# Substitutions in a minibinder against tetratricopeptide repeat protein 30

The binder covered a broad, mostly helical surface of tetratricopeptide repeat protein 30, where tyrosines and small nonpolar side chains were interspersed with charged groups. It was a 93-residue minibinder whose helices and connecting loops both reached the target. All structures and outcomes here were computed, and none was tested by experiment.

Target sequence: MTAIKDGEYTATIYKLIKDGQYVEAIHILNSQLQKHTKSRAALSLLGYCYYHIQDFTNSAECYEQLTQLHPEVEEYKVYYAQSLYKAGAYPEATKASFVLDNPSSHIKVRRVPSAALKI

Starting binder sequence: SARELRERSPDNLDQQFEASEELRRLARPPPIQPPAAEIAAMSDDELLRIARALGGRPGTLEDVRAALERVGSVLQRLNERLADRRRREEAAQ

The predicted pose of the binder on its target:
Amino acid sequence: MTAIKDGEYTATIYKLIKDGQYVEAIHILNSQLQKHTKSRAALSLLGYCYYHIQDFTNSAECYEQLTQLHPEVEEYKVYYAQSLYKAGAYPEATKASFVLDNPSSHIKVRRVPSAALKI
Amino acid sequence: SARELRERSPDNLDQQFEASEELRRLARPPPIQPPAAEIAAMSDDELLRIARALGGRPGTLEDVRAALERVGSVLQRLNERLADRRRREEAAQ
């Protein structure tokens, strides 16, 4: 693990991301998140880093937490649905994406999506 | 004072993230691209696993492909909506 001085966390994290060192950034961001469990920045950057290394399951988990902590931010809901789709979690991706496309349909989506199965 | 904020919070990541549009742009995953070739290349076994996970009555494998393409199209529309909003916000600055 890389030791980081106080006041240098932000600069170190962004340098790693800009240099494409996503796995090292993930380690630091997870340590940050353990200390600051609701950090919007840490979750956003983790979600991005996981997405970029194609760990879409962990990316989706980051964006899910962001949608719960920041329900007013539409971007996180879109990123959540997108990460689920890339992860192959298609029932959940369908539900998440269609709810965003049809916001008044949240209450009773049977076995979404009925459009996916046609006889 | 920025110096006092840094000294009071060794992890001022959230403050800098909120203050900098450049930093927030780094947190944006790429927009989804149409996965038509990827979906077309799916094996029958893969499509059957997806059909079971969707929990519906078994349809044709073509119906499963069509459903996945519709989800992809919805996600593309949602990404275009985000991009349009960002352009309007940037033009207002």

Each trial made substitutions in the current lead, initially the starting binder, and was compared with it.

## 1. Gln16Tyr and Arg28Lys

Gln16Tyr with Arg28Lys gave a predicted loss. In binder helix 2, the tyrosine kept the glutamine's contact with target Thr10 and also reached Tyr14, while the loop lysine lay closer to target Tyr79 than the arginine had. However, binder Leu26 left target Tyr14, and binder Arg81 lost its salt bridge to target Glu74. These losses may have outweighed the additions, and the pair was discarded.

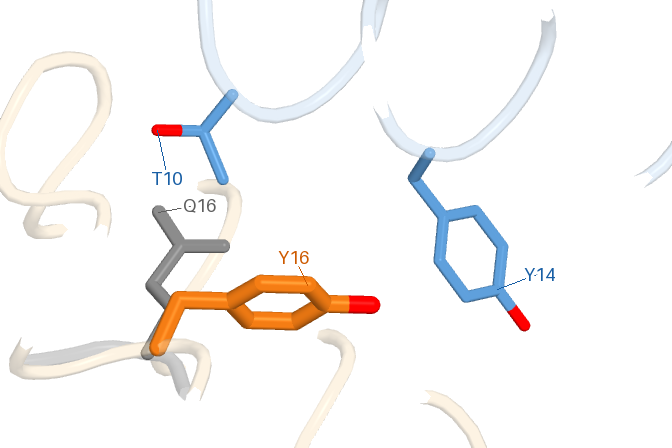
Gln16Tyr beside target Thr10 and Tyr14, with the old side chain gray, the new one orange and target residues blue. Throughout, dashed lines are the polar contacts of just the one model drawn; some don't hold up in repeat predictions, and the text doesn't count them.

## 2. Ala53Lys and Ala67Gly

Ala53Lys and Ala67Gly left the prediction essentially unchanged. Ala53, in binder helix 5, had rested against target Pro91, whereas the lysine only grazed Gly88. In helix 6, glycine gave up a marginal contact with target Ala115. Both alanine contacts appeared dispensable, but the current lead was retained.

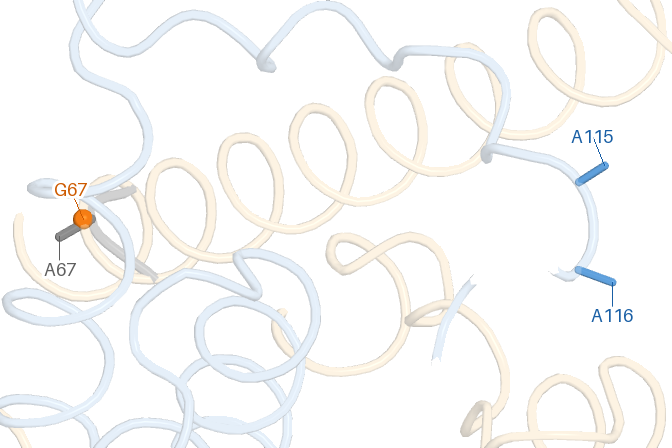
Ala67Gly near target Ala115 and Ala116.

## 3. Leu23Val and Gly56Arg

The calculation was indifferent to Leu23Val with Gly56Arg. Valine in binder helix 3 met target Tyr14 as leucine had, suggesting that a smaller hydrophobic group sufficed. Loop position 56 made no stable target contact with either residue. Neither substitution was kept.

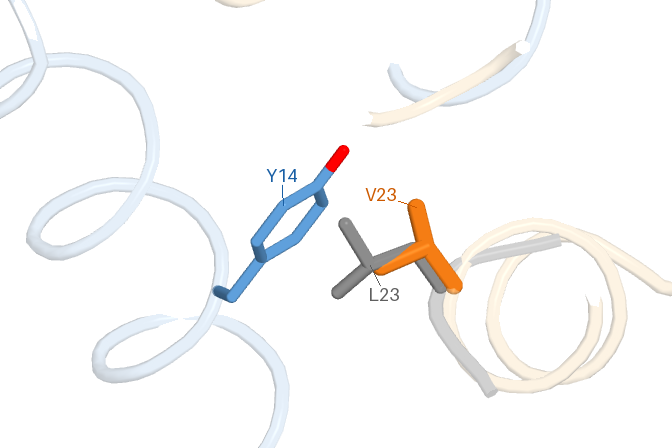
Leu23Val beside target Tyr14.

## 4. Pro31Glu and Leu75Phe

Pro31Glu with Leu75Phe was computed to be strongly unfavorable. Loop position 31 stayed at the fringe of target Gln82, and the phenylalanine in helix 6 kept the leucine's target neighbors, Ala81, Gln82, Tyr85 and Ser97. The contacts therefore offered no explanation. The ring may have fitted poorly, or the loop may have needed proline's rigidity. Both substitutions were rejected.

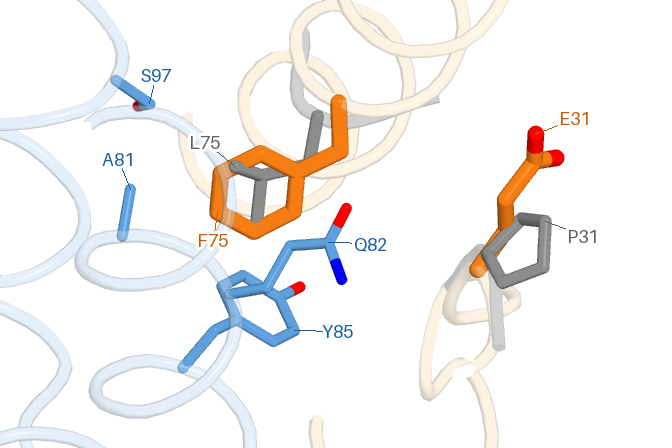
Leu75Phe and Pro31Glu with target Ala81, Gln82, Tyr85 and Ser97.

## 5. Leu13Ile

Leu13Ile was computed to be neutral and was not adopted. In binder helix 2, leucine had touched target Thr10, Ile13, Gln32, Ala41 and Ala42. Isoleucine, which branches nearer the backbone, retained only Thr10 and Ala41, implying that the wider reach was not essential.

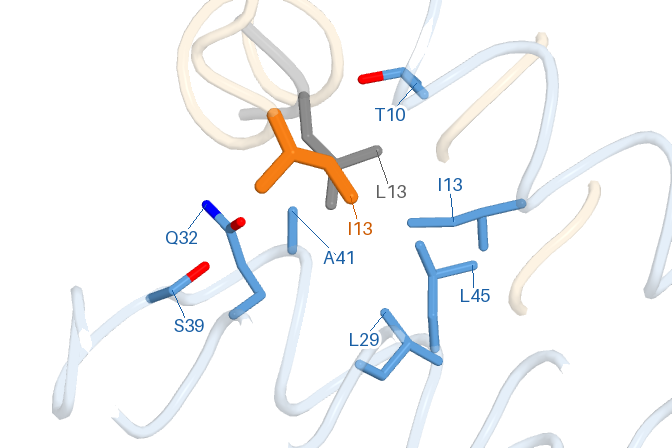
Leu13Ile among target Thr10, Ile13, Leu29, Gln32, Ser39, Ala41 and Leu45.

## 6. Glu46Arg and Glu69Leu

Glu46Arg with Glu69Leu gave a predicted gain. Neither glutamate had made a lasting target contact. The arginine in helix 5 now brushed target Tyr90, while the leucine in helix 6 remained outside the interface. Elsewhere, binder Ala27, Leu54 and Leu78 gained contacts with target Leu45, Tyr90 and Ser97, respectively, although binder Ala53 left target Pro91. Altered charge or subtly better seating might have been responsible, but neither substitution was tested alone. This design became the current lead.

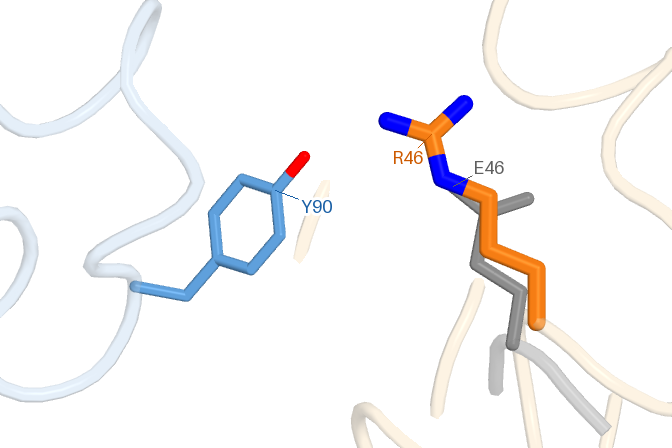
Glu46Arg beside target Tyr90.

## 7. Leu75Lys and Arg85Lys

Leu75Lys with Arg85Lys, both in helix 6, was strongly disfavored by the calculation. Leu75 had sat among target Ala81, Gln82, Tyr85 and Ser97, but lysine merely skimmed Tyr85. Lys85 failed to keep the arginine's salt bridge to target Glu74, and the binder shifted on the target. Placing a charge in a partly nonpolar site and losing an ion pair were both plausible causes. The pair was dropped.

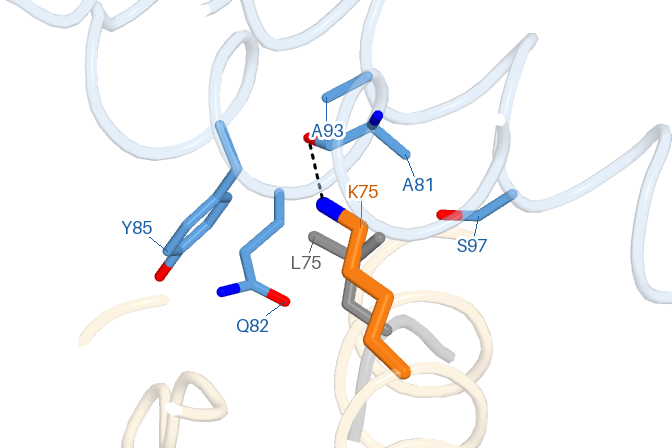
Leu75Lys with target Ala81, Gln82, Tyr85, Ala93 and Ser97.

## 8. Val74Arg

Val74Arg was expected to help. The valine in binder helix 6 had lain against target Ser97 and Asp101 with no polar group to offer them. Arginine formed a salt bridge with Asp101, hydrogen-bonded to Ser97 and extended along Phe98 of the target. Its length and positive charge evidently suited this acidic spot, and the substitution was carried into the current lead.

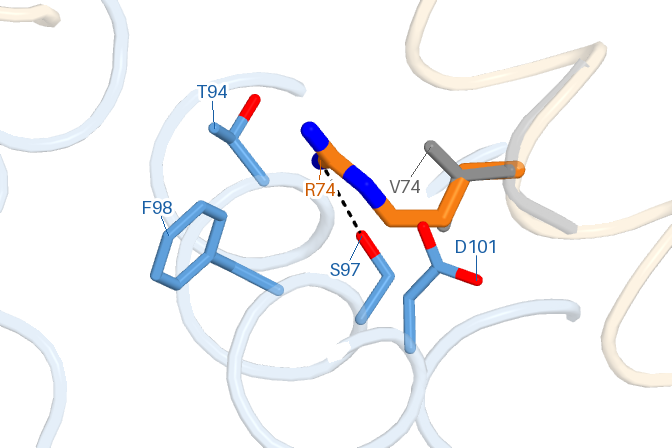
Val74Arg with target Thr94, Ser97, Phe98 and Asp101.

## 9. Phe17Glu and Glu18Arg

A predicted loss followed Phe17Glu with Glu18Arg. In binder helix 2, Phe17 had covered target Ala41 and Ser44, and Glu18 had formed a salt bridge with target Arg40. Neither replacement held any steady contact. Removing the ring probably cost nonpolar burial, and the new arginine may have been repelled by target Arg40. The current lead was unchanged.

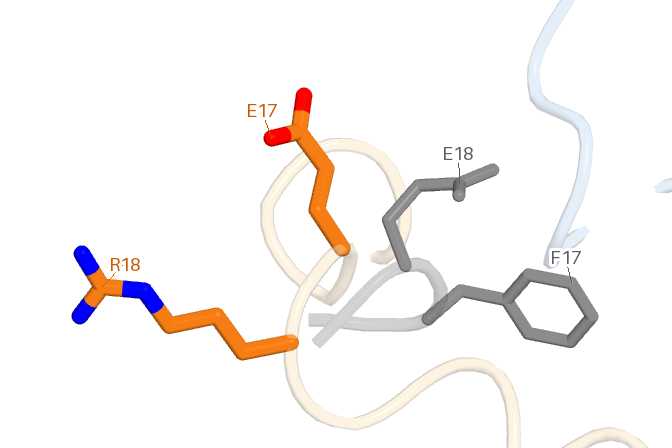
Phe17Glu and Glu18Arg, with the old binder laid onto the new pose and no target residue close enough to be drawn.

## 10. Pro31Thr and Gly72Ala

Pro31Thr with Gly72Ala was expected to hurt. Threonine, like proline, hardly engaged target Gln82. In helix 6, alanine pressed against target Tyr85, which glycine had only grazed, while binder Pro35 lost contact with that tyrosine and binder Leu68 lost its backbone hydrogen bond to it. Even a methyl group may have crowded the ring, although the proline's removal could also have mattered. Neither substitution was retained.

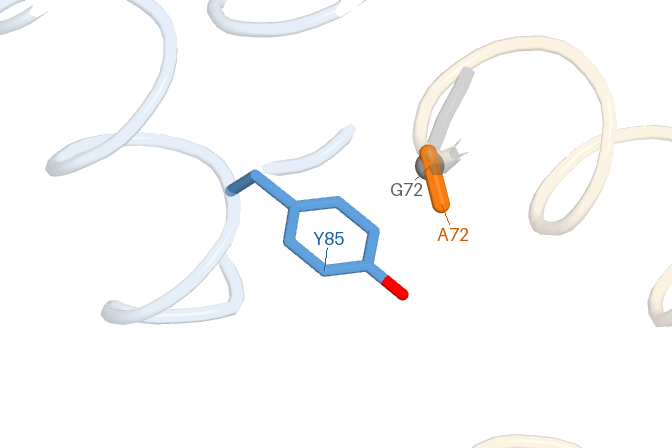
Gly72Ala beside target Tyr85.

## 11. Asp14Tyr and Arg77Asn

The calculation disfavored Asp14Tyr with Arg77Asn. Asp14, in binder helix 2, had hydrogen-bonded to target Ser39 and the backbone of Arg40 and Ala41, an arrangement well suited to a small carboxylate. Arg77, in helix 6, had formed a salt bridge with target Asp101. Neither new residue engaged the target, so either missing interaction could have explained the result. The pair was discarded.

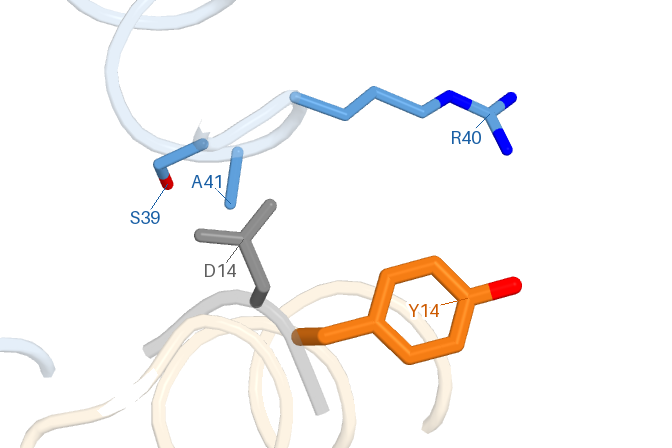
Asp14Tyr near target Ser39, Arg40 and Ala41.

## 12. Glu22Ser

Glu22Ser brought neither a predicted gain nor a loss. The glutamate in binder helix 3 had lain against target Tyr14 and hydrogen-bonded to it, whereas the shorter serine scarcely reached it. The bond apparently mattered little, or a new contact between binder Leu23 and target Leu45 compensated. Glutamate was kept.

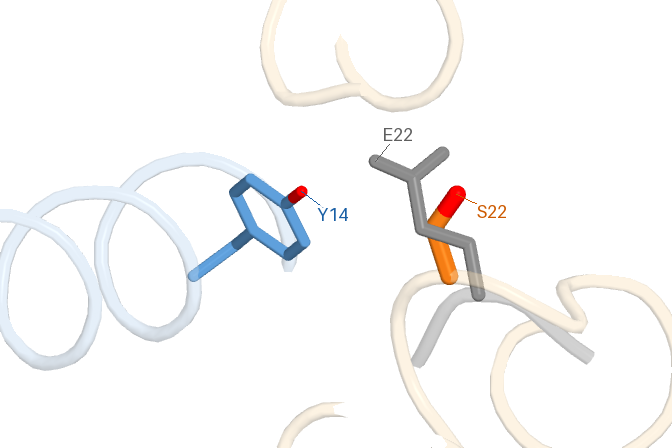
Glu22Ser beside target Tyr14.

## 13. Pro31Ile and Gly72Leu

Pro31Ile with Gly72Leu produced a large predicted loss. Position 31 remained peripheral to target Gln82, while leucine put a bulky group against target Tyr85. The binder moved, bringing its Arg24 near the like-charged target Arg40 and separating its Glu22 from target Tyr14. A greater loss with leucine than with alanine was consistent with crowding at position 72, but both trials also replaced Pro31. The design was rejected.

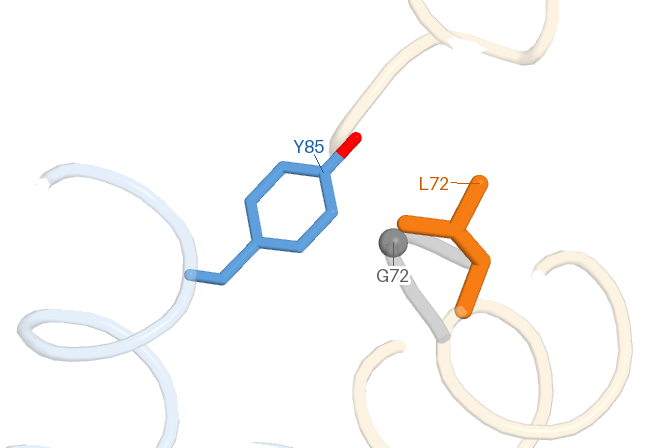
Gly72Leu beside target Tyr85.

## 14. Pro10Ser and Phe17Leu

Pro10Ser with Phe17Leu was computed to be unfavorable. The loop serine made only a faint contact with target Gly7, where proline had made no stable one. Leucine kept the phenylalanine's contact with target Ala41 but not Ser44, and the salt bridge from binder Glu18 to target Arg40 disappeared. Together with trial 9, this suggested a preference for the broad ring at position 17, although neither trial isolated it. Both substitutions were dropped.

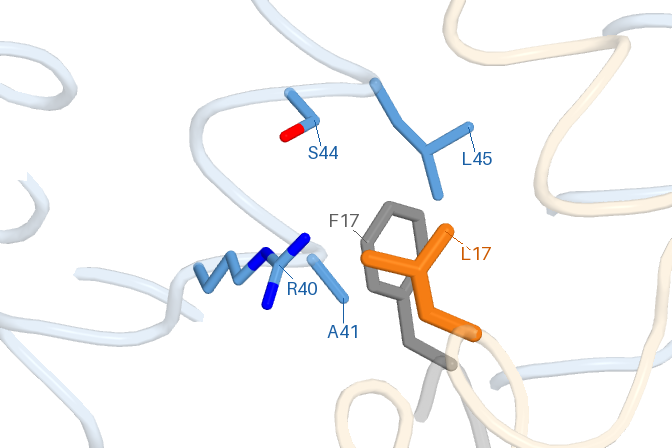
Phe17Leu with target Arg40, Ala41, Ser44 and Leu45.

## 15. Arg8Val and Glu18Leu

Arg8Val with Glu18Leu was expected to make little difference. Valine in helix 1 gave up a marginal contact with target Gly7. Leucine still lay along target Arg40 but could not form a salt bridge. That ion pair thus seemed dispensable, pointing to the lost ring or the charge reversal as likelier causes in trial 9. The current lead stood.

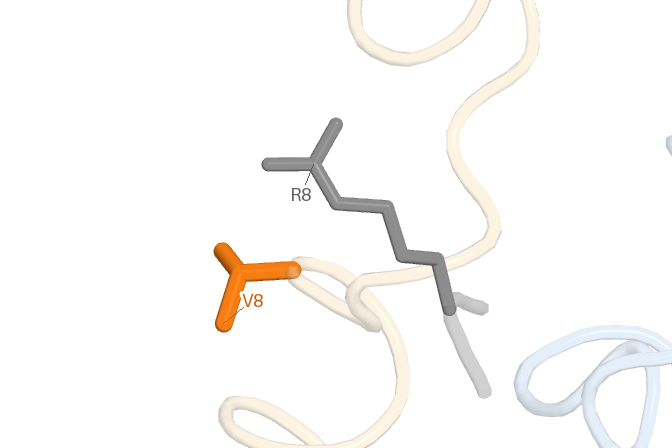
Arg8Val, with the old binder laid onto the new pose and no target residue close enough to be drawn.

## 16. Leu26Met and Pro29Leu

Leu26Met with Pro29Leu was favored by the calculation. Methionine in helix 3 preserved contacts with target Tyr14, Ile17 and Lys18. The loop leucine kept the proline's contacts with target Tyr51, Tyr63 and Tyr79, added Tyr48, and made a backbone hydrogen bond to Tyr79. Unlike proline, leucine has a backbone NH to donate, and its larger side chain may have filled this aromatic cluster better. Binder Ala2 and Leu5 also reached target Tyr14, although binder Arg74 lost its hydrogen bond to target Ser97. The two substitutions, whose effects were not separated, entered the current lead.

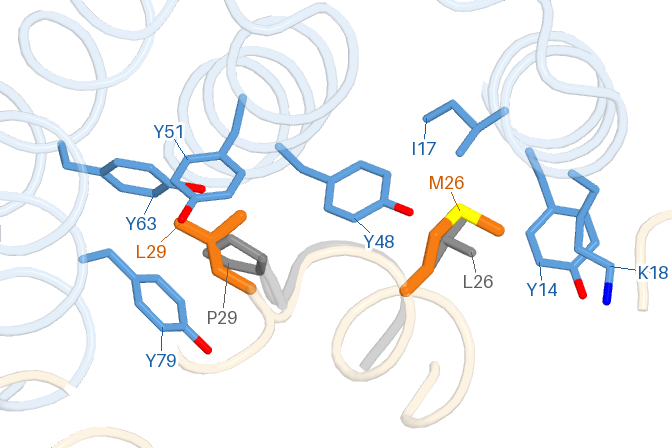
Pro29Leu and Leu26Met with target Tyr14, Ile17, Lys18, Tyr48, Tyr51, Tyr63 and Tyr79.

## 17. Ala2Met and Arg6Met

Ala2Met with Arg6Met was computed to have no appreciable effect. In helix 1, Ala2 had touched target Tyr14 and Arg6 had touched target Ala11. The methionines lost these contacts, and binder Leu5 left target Thr10 and Tyr14, suggesting that this helix contributed little. The pair was not adopted.

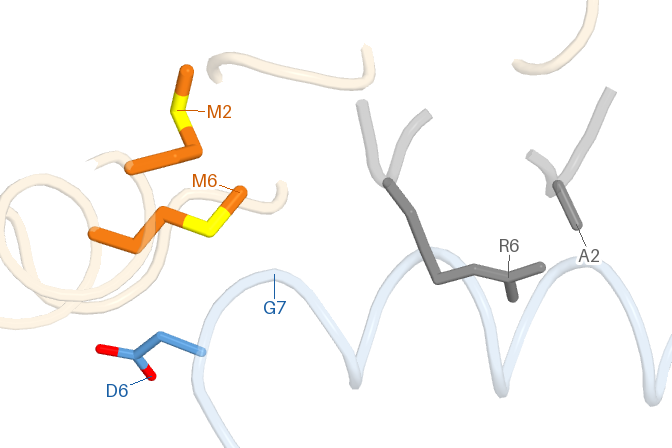
Arg6Met and Ala2Met near target Asp6 and Gly7, with the old binder laid onto the new pose.

## 18. Met42Pro

Met42Pro was expected to hurt severely. Proline at this loop position still touched target Tyr90, but the binder shifted, and its distant Ala2 and Leu5 lost their contacts with target Tyr14. The local contact did not explain the result; proline's restricted backbone may have distorted the loop and the placement of the helices. Methionine was retained.

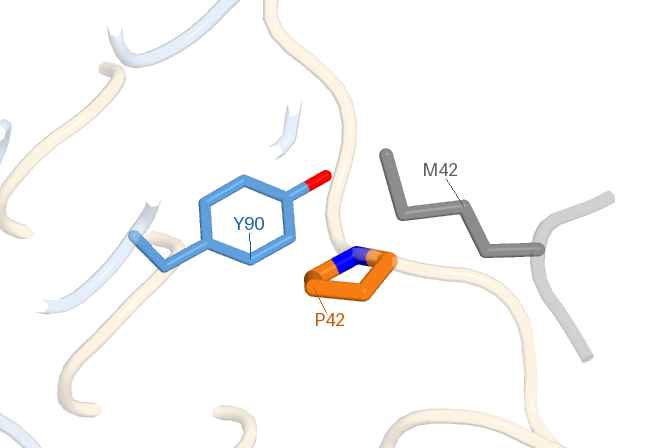
Met42Pro beside target Tyr90, with the old binder laid onto the new pose.

## 19. Ile32Leu

Ile32Leu was neutral in the calculation. Both isomers lay against target Gln82, Tyr85 and Lys86, so this loop position appeared to tolerate either branching pattern. Isoleucine stayed.

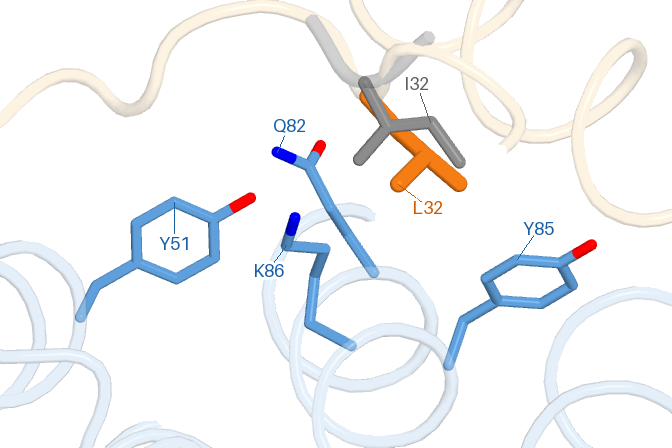
Ile32Leu with target Tyr51, Gln82, Tyr85 and Lys86.

## The final design and the target's preferences

The best design came from trial 16 and carried Leu26Met, Pro29Leu, Glu46Arg, Glu69Leu and Val74Arg. It showed a large predicted gain over the start, with a confidently modelled interface.

Final binder sequence: SARELRERSPDNLDQQFEASEELRRMARLPPIQPPAAEIAAMSDDRLLRIARALGGRPGTLEDVRAALLRVGSRLQRLNERLADRRRREEAAQ

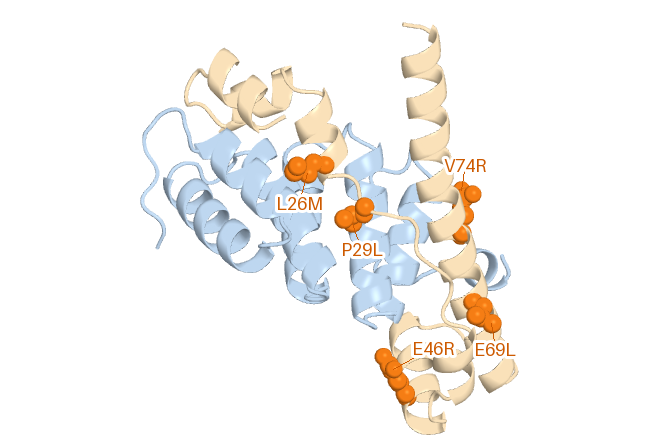
The whole final complex, with the target pale blue, the binder pale orange and side chains that differ from the start as orange spheres.

The predictions favored hydrophobic binder side chains fitted to the target's tyrosines and small residues: Leu29 among target Tyr48, Tyr51, Tyr63 and Tyr79, Met26 against target Tyr14, Phe17 over target Ala41 and Ser44, and Leu75 beside target Ala81 and Tyr85. They also favored complementary polar groups, most clearly binder Arg74 opposite target Asp101. Paired trials gave less direct support for Arg46 near target Tyr90, Asp14 at target Ser39, and Arg77 and Arg85 facing target Asp101 and Glu74, respectively. Binder positions 13, 22, 23 and 32 tolerated modest changes.

The calculation disfavored proline at binder position 42. It also disfavored designs that replaced Pro31, enlarged Gly72, put an aromatic or charged residue at position 75, or placed arginine at position 18 opposite target Arg40, although each of these came with a second substitution. Overall, the predictions favored filling the tyrosine cluster and pairing the target's acidic groups with arginine, while leaving room around target Tyr85.